# Minibinder design review: an OmpR/PhoB-type domain

The target is an OmpR/PhoB-type domain-containing protein.

Target sequence: MMFTAVAVPVPPSLYPVQPARPIERSFAFGPFVLKPGRQLLLNQGVPARIGGRAFDLLTALVERPGEIVSKRELLARAWPETFVGEGNLKVNIASLRRVLDEAVEAPRYIATVTGRGYRFIADVRC

Starting binder: PISIEELLTDDEEDIISAYEFLKEQLDEYENNGKTEEEFGLGLTIDEMYEMYNALKEYLEAQQ

Predicted structure:
Amino acid sequence: MMFTAVAVPVPPSLYPVQPARPIERSFAFGPFVLKPGRQLLLNQGVPARIGGRAFDLLTALVERPGEIVSKRELLARAWPETFVGEGNLKVNIASLRRVLDEAVEAPRYIATVTGRGYRFIADVRC
Amino acid sequence: PISIEELLTDDEEDIISAYEFLKEQLDEYENNGKTEEEFGLGLTIDEMYEMYNALKEYLEAQQ
């Protein structure tokens, strides 16, 4: 492999020995793009302020669109190495709904299934 | 803006649990100086108090 001597190098993607980055899933819904492999949520192309646990909850819901994900499963997915109460889950869902700018009585993305868990109800495109 | 309506949904056991969780976190802030970043909730301290106060008022009204 030959190094370029010029002061303005060509970006690696134009001269790849290997892919510049791995192929990874992206999920689009409404104005959002979720990139789980990069731990990134974009809102209209701008990174959203989202907590790490809320991000993990969103990822779990979006991967199973239309399915009820139980409180137990959500707790296990977002807190795999520690016990936390359902209050922690509830606060993180509220934080997530704030990021998604939705009201619980007229949900566009996350529906509460009382006593069972949550369901992602928006159309998801990959 | 925080959706307070989310906190006050049907499951009263979850409402009580959320109240107790936020109380514990805000006590950590007030007594030990735990920061917004350390909580990892994606919420400002003001947002946490707003949620806490809404839950507290709701639970007090149920007595």

All structures and binding outcomes here are predictions, untested by experiment.

## The target helix from E86 to A94

Candidate 1 combines L7->F, D14->E and L22->V, and is predicted to disfavor complex formation relative to the starting design, which remains the parent (the best design so far). Binder position 7 trades contact with target A94 for K90. Binder E14 keeps the salt bridge to target K71 and leans on K90 and the like-charged E86, while V22 still meets target V91. Binder D11 loses its own bridge to K71. No single edit can be blamed.

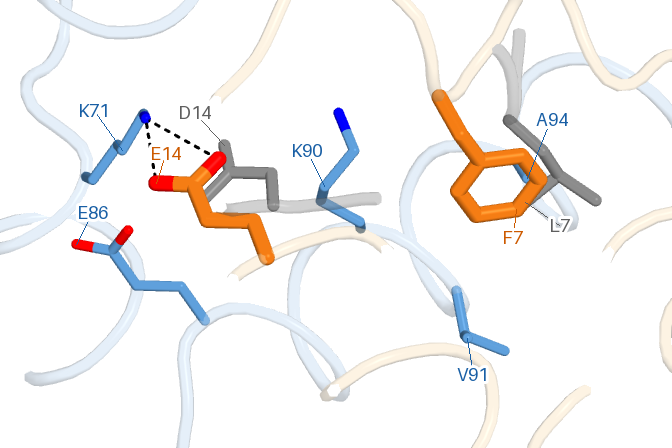
D14->E and L7->F near target K71, E86, K90 and A94, with old side chains gray, new ones orange and target residues blue. Dashes in these pictures mark polar contacts in a single prediction; only those that persist from model to model count as bonds in the text.

Candidate 2, with S17->E and F21->V, looks like a worse binder than the parent in prediction. Binder E17 hydrogen-bonds to the backbone of target E86 as well as G87. However, binder F21 covers target G87, N88 and V91, whereas valine reaches only N88, so the lost aromatic surface is the likelier cost.

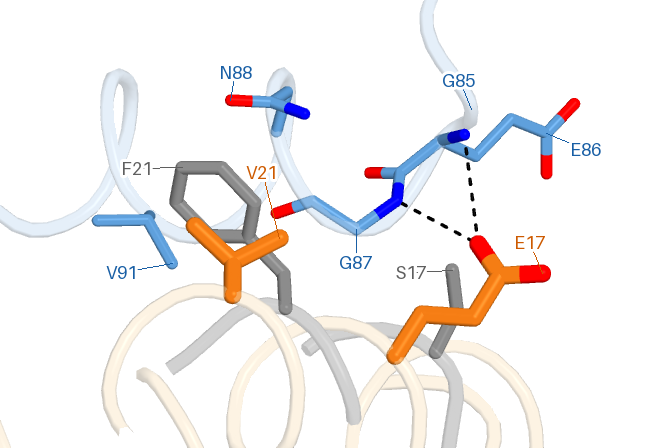
S17->E and F21->V near target E86, G87, N88 and V91.

Candidate 3 carries L22->I and M51->Q, which the model says greatly weaken the interface. Both original side chains rest against target V91, and the variant cannot be placed reliably. A branched isoleucine or a polar glutamine may spoil this hydrophobic patch.

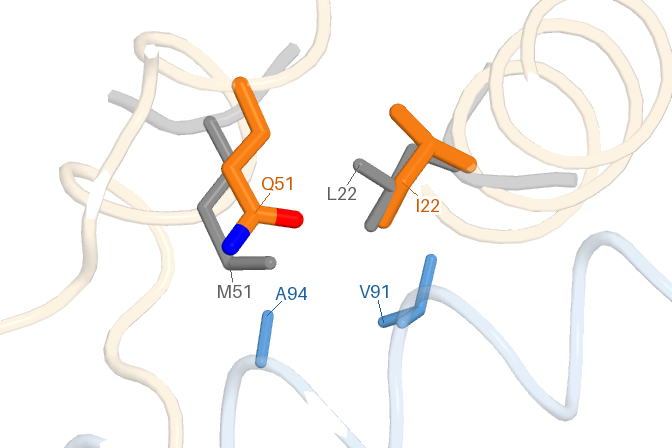
M51->Q and L22->I near target V91 and A94.

Candidate 4, with D10->G, S17->E and E50->I, likely wins on predicted binding and becomes the parent. Binder G10 gives up aspartate's hydrogen bond to target T114, E17 bonds to the target G87 backbone as serine does, and position 50 has no steady contact either way. Binder S3 gains contact with target R97, and binder T9 a backbone hydrogen bond to K90. Glycine may let its loop settle, but no edit is isolated.

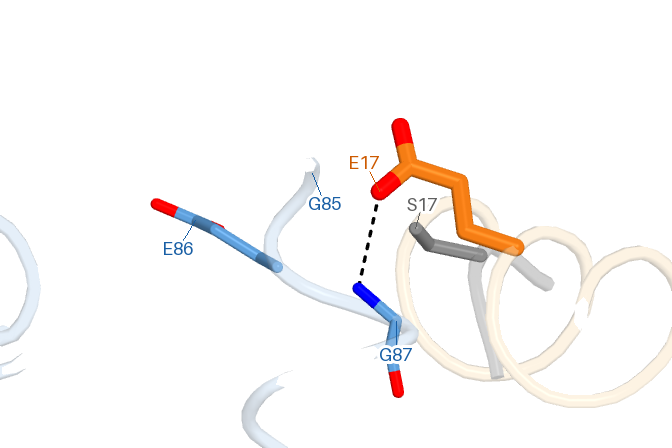
S17->E beside target G85, E86 and G87.

## The binder's N-terminus and the loop before helix 3

In candidate 5, E6->L and L41->F are predicted to strongly disfavor complex formation. The parent's E6 forms salt bridges with target K90 and R97 and a hydrogen bond with Y118, none of which a leucine side chain can supply. Binder L41 makes a backbone hydrogen bond to target S95. The variant has no dependable binding mode, and either edit could be responsible.

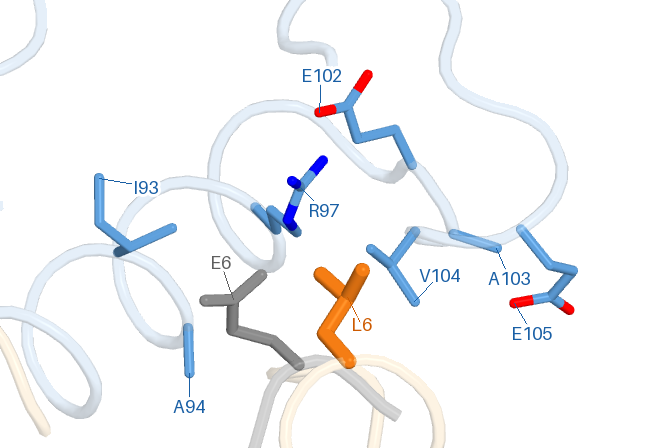
E6->L, laid onto the parent's pose, near target I93, A94 and R97.

Candidate 6, F39->L alone, looks like a better binder in the model and becomes the parent. Neither side chain steadily touches the target, and binder A18 loses contact with target K90, so the contacts do not explain the gain.

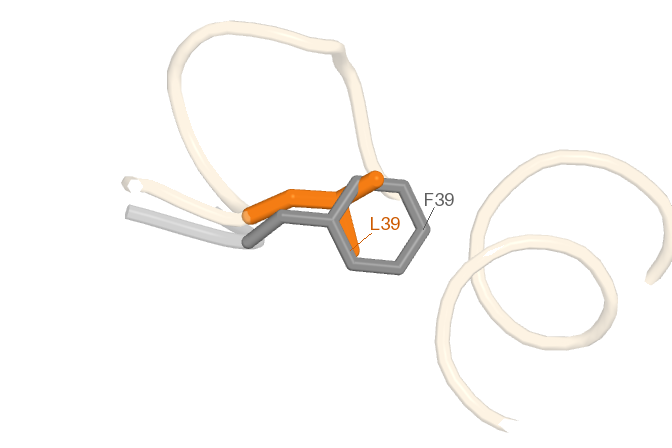
F39->L, with no target residue near enough to draw.

Candidate 7 makes I2->M and E5->P, and the model says they weaken the interface. The parent's I2 lies against target R98 and its E5 against V104. The variant sits differently, with neither new residue engaged. Proline removes a like-charge pairing with target E105 but may distort binder helix 1.

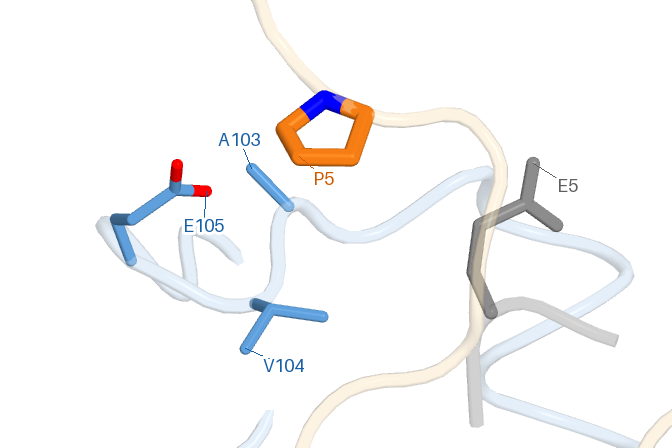
E5->P near target A103, V104 and E105, with the parent laid onto the new pose.

Candidate 8, with E6->D, F21->I and E47->R, likely loses heavily on predicted binding. Its placement is uncertain, and all three edits are suspects. Aspartate shortens the binder's reach to target R97 and Y118, isoleucine removes the ring over N88 and V91, and arginine reverses the charge paired with target R98.

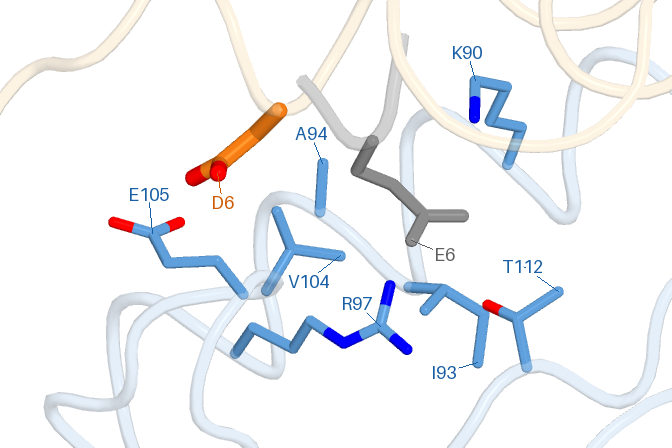
E6->D near target K90, A94, R97 and T112.

In candidate 9, L43->Y seems to disfavor the modelled complex. Tyrosine keeps leucine's contact with target S95, adds a hydrogen bond to its backbone and reaches R98. Meanwhile binder I2 loses target R98 and binder L7 loses A94, suggesting that the larger ring displaces useful contacts.

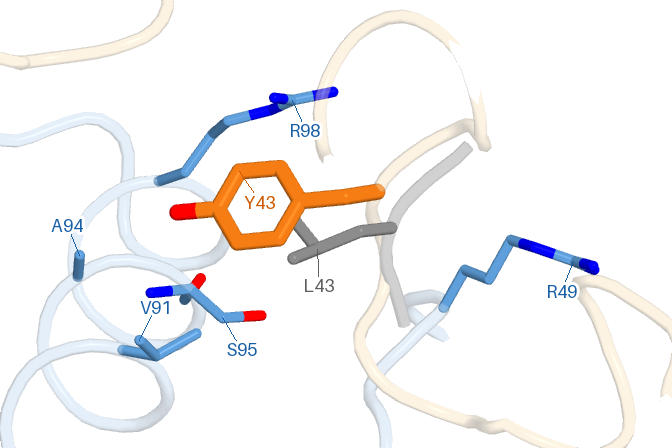
L43->Y near target R49, A94, S95 and R98.

## Around target G87, R98 and V104

Candidate 10, the reversion E17->S, looks like neither a better nor a worse binder in prediction, and the parent keeps E17. Serine retains the hydrogen bond to the target G87 backbone and drops the one to E86, which apparently adds little in this parent.

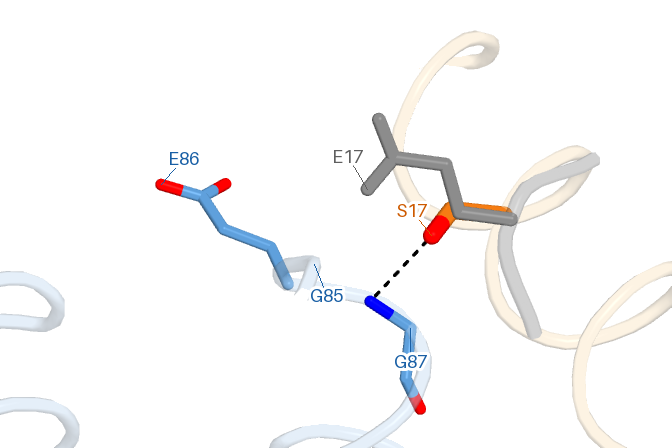
E17->S beside target G85, E86 and G87.

Candidate 11 combines E17->Y, L43->I and T44->S, which the model says sharply weaken the interface. In the parent, E17 bonds to the target backbone, L43 meets target S95, and T44 grazes R49. No trustworthy arrangement emerges for the variant. Tyrosine's bulk or a reshaped binder loop could be the cause.

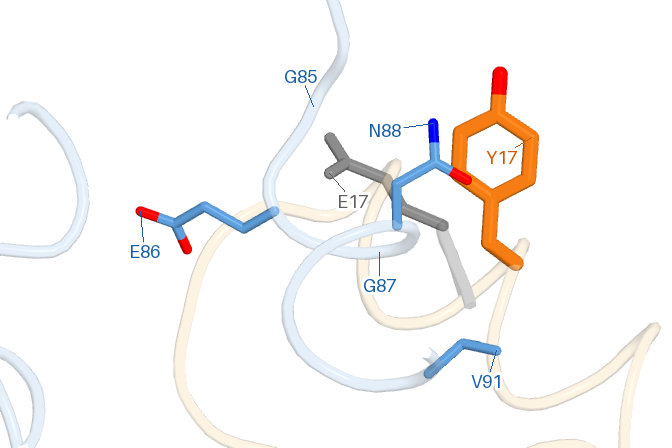
E17->Y near target G85, E86, G87 and N88.

Candidate 12, with S3->N and E12->I, likely beats the parent on predicted binding and replaces it. Where binder S3 only brushes target A94 and V104, asparagine hydrogen-bonds to the target E102 backbone and rests on V104. Binder E6 gains a hydrogen bond to target T112 and packing against Y118. Position 12 has no steady contact before or after, making N3 the plausible but unproven contributor.

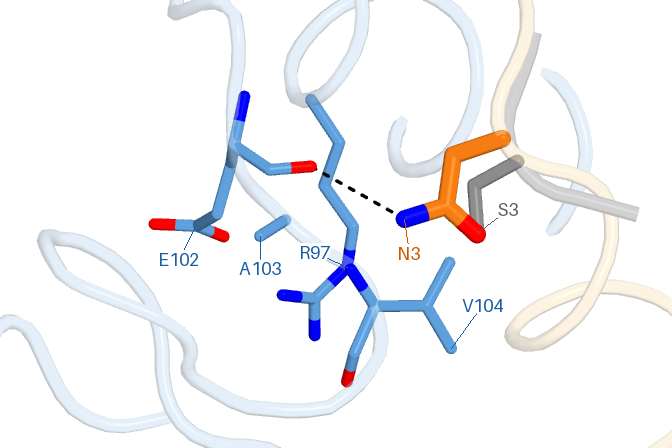
S3->N near target R97, E102 and V104.

In candidate 13, D14->T and E47->P are predicted to favor complex formation, and both carry forward. Threonine keeps contact with target E86 and K90 while removing a negative charge beside E86, probably easing repulsion. Proline surrenders salt bridges to target R49 and R98 and lies against R98 instead. Binder P1 now meets target V104, and binder E17 adds a hydrogen bond to the G85 backbone, though binder E6 loses its bond to Y118. The edits' contributions cannot be separated.

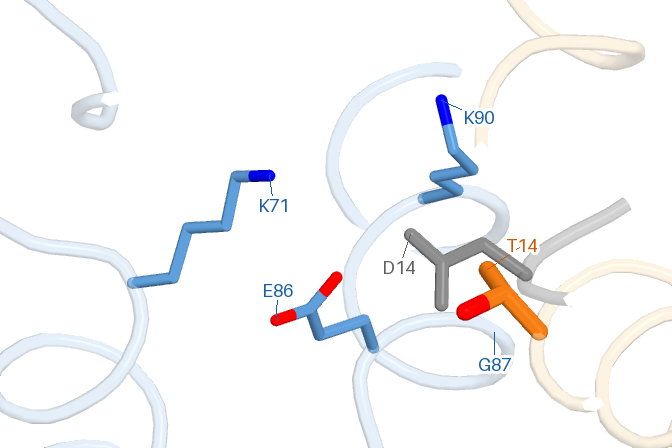
D14->T near target K71, E86 and K90.

## Around target G85, R49 and S95

Candidate 14, with E17->S and E37->K, looks like a far worse binder in the model, which cannot settle its position. The parent's E17 bonds to the backbone of target G85, E86 and G87, a span serine is unlikely to cover. Binder E37 forms a salt bridge with target R49, which lysine would be expected to repel.

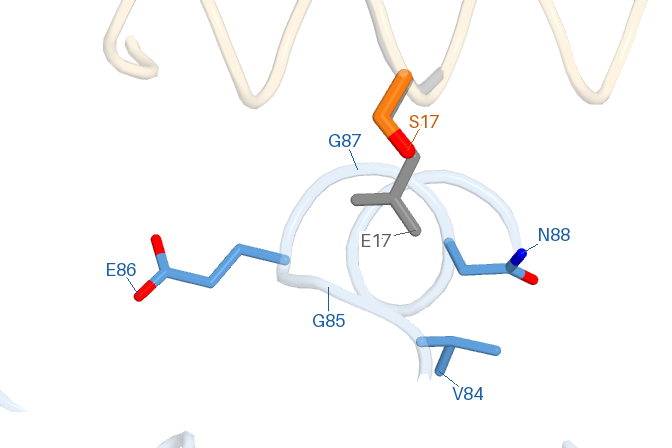
E17->S, laid onto the parent's pose, near target G85, E86 and G87.

Candidate 15 makes I4->V, T14->D and E17->S, and the model says they severely weaken the interface, leaving no reliable placement. Binder I4 has no steady target contact, while aspartate restores the charge near target E86. Serine, harmless in candidate 10, may cost more now that binder E17 also reaches target G85, but it is not tested alone in this parent.

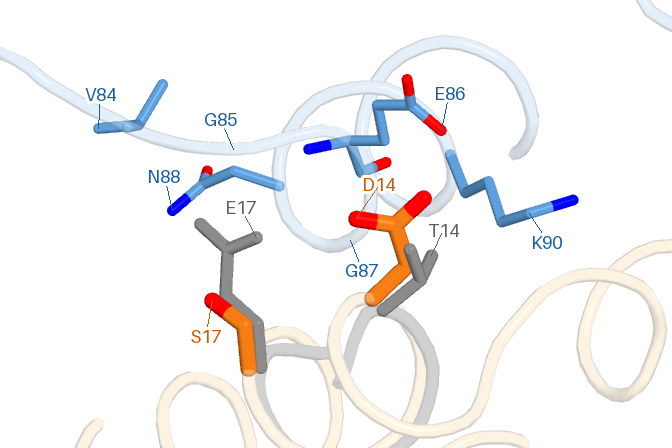
E17->S and T14->D, laid onto the parent's pose, near target G85, E86, G87 and K90.

Candidate 16, with E37->K and M51->V, likely loses by a wide margin on predicted binding. The binder adopts another pose, in which K37 skims target E105 and the bridge to R49 is gone. Valine also loses methionine's light contact with target V91 and A94. Together with candidate 14, this casts suspicion on the charge reversal without isolating it.

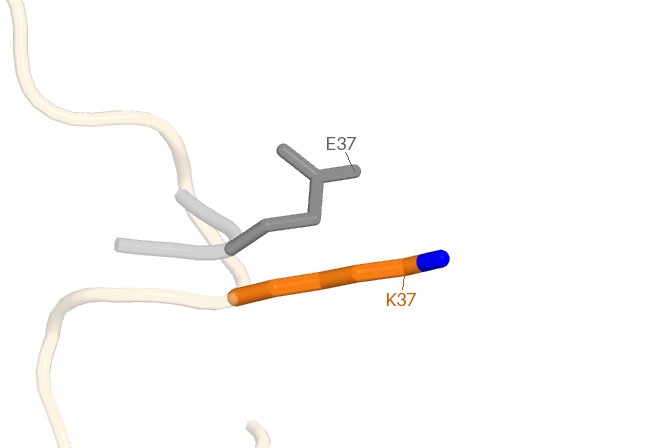
E37->K, with the parent laid onto the new pose and no target residue near enough to draw.

In candidate 17, E17->K, F21->Y and P47->L are predicted to strongly disfavor complex formation. The edits reverse the charge facing target G85 to G87, add a hydroxyl near N88 and V91, and replace the proline against R98. With no credible bound structure, the cause stays open.

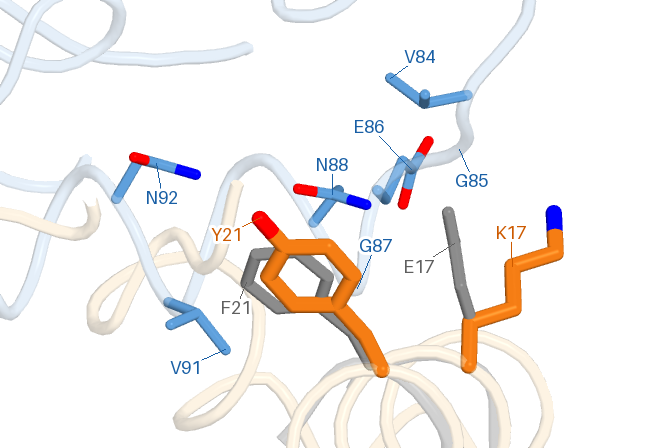
E17->K and F21->Y, laid onto the parent's pose, near target G85, G87, N88 and V91.

Candidate 18, L41->N alone, looks like a much worse binder in prediction. Leucine's backbone hydrogen bond to target S95 gives way to contact with A94, and the binder shifts. Its P1, E6 and T9 lose contacts with target V104, T112 and K90, respectively. Leucine's hydrophobic side chain probably holds the loop where its backbone can bond.

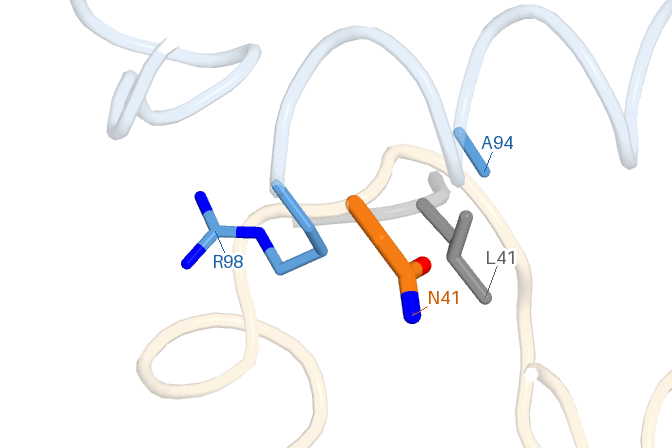
L41->N near target A94 and R98, with the parent laid onto the new pose.

## The whole interface

The best design is candidate 13, with a confidently modelled interface and far better predicted binding than the start. It carries S3->N, D10->G, E12->I, D14->T, S17->E, F39->L, E47->P and E50->I.

Final binder: PINIEELLTGDIETIIEAYEFLKEQLDEYENNGKTEEELGLGLTIDPMYIMYNALKEYLEAQQ

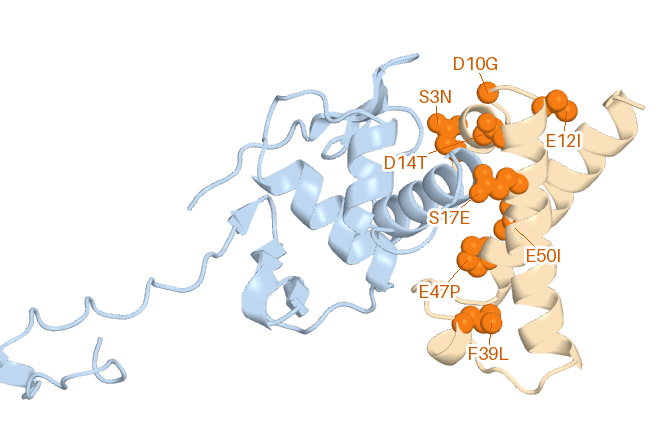
The final complex, with the target pale blue, the binder pale orange and side chains that differ from the start as orange spheres.

The predictions favor a hydrophobic center, with binder F21 and L22 over target V91, M51 nearby, and leucines at 41 and 43 beside target S95. Around it they favor binder glutamates: E6 for target R97 and T112, E37 for R49, and E17 for the G85 to G87 backbone, although serine ties there in an earlier parent. Small neutral polar residues appear to suit binder position 3, near target V104, and positions 9 and 14, near K90. Proline fits at 47 against target R98, and leucine is preferred to phenylalanine at 39 for reasons the contacts do not reveal.

The clearest predicted liabilities, each tested alone, are polar asparagine at binder position 41 and bulky tyrosine at 43. Combined edits also argue, less directly, against replacing E6 or F21, disturbing the side chains around target V91, or putting positive charge at binder positions 17, 37 or 47.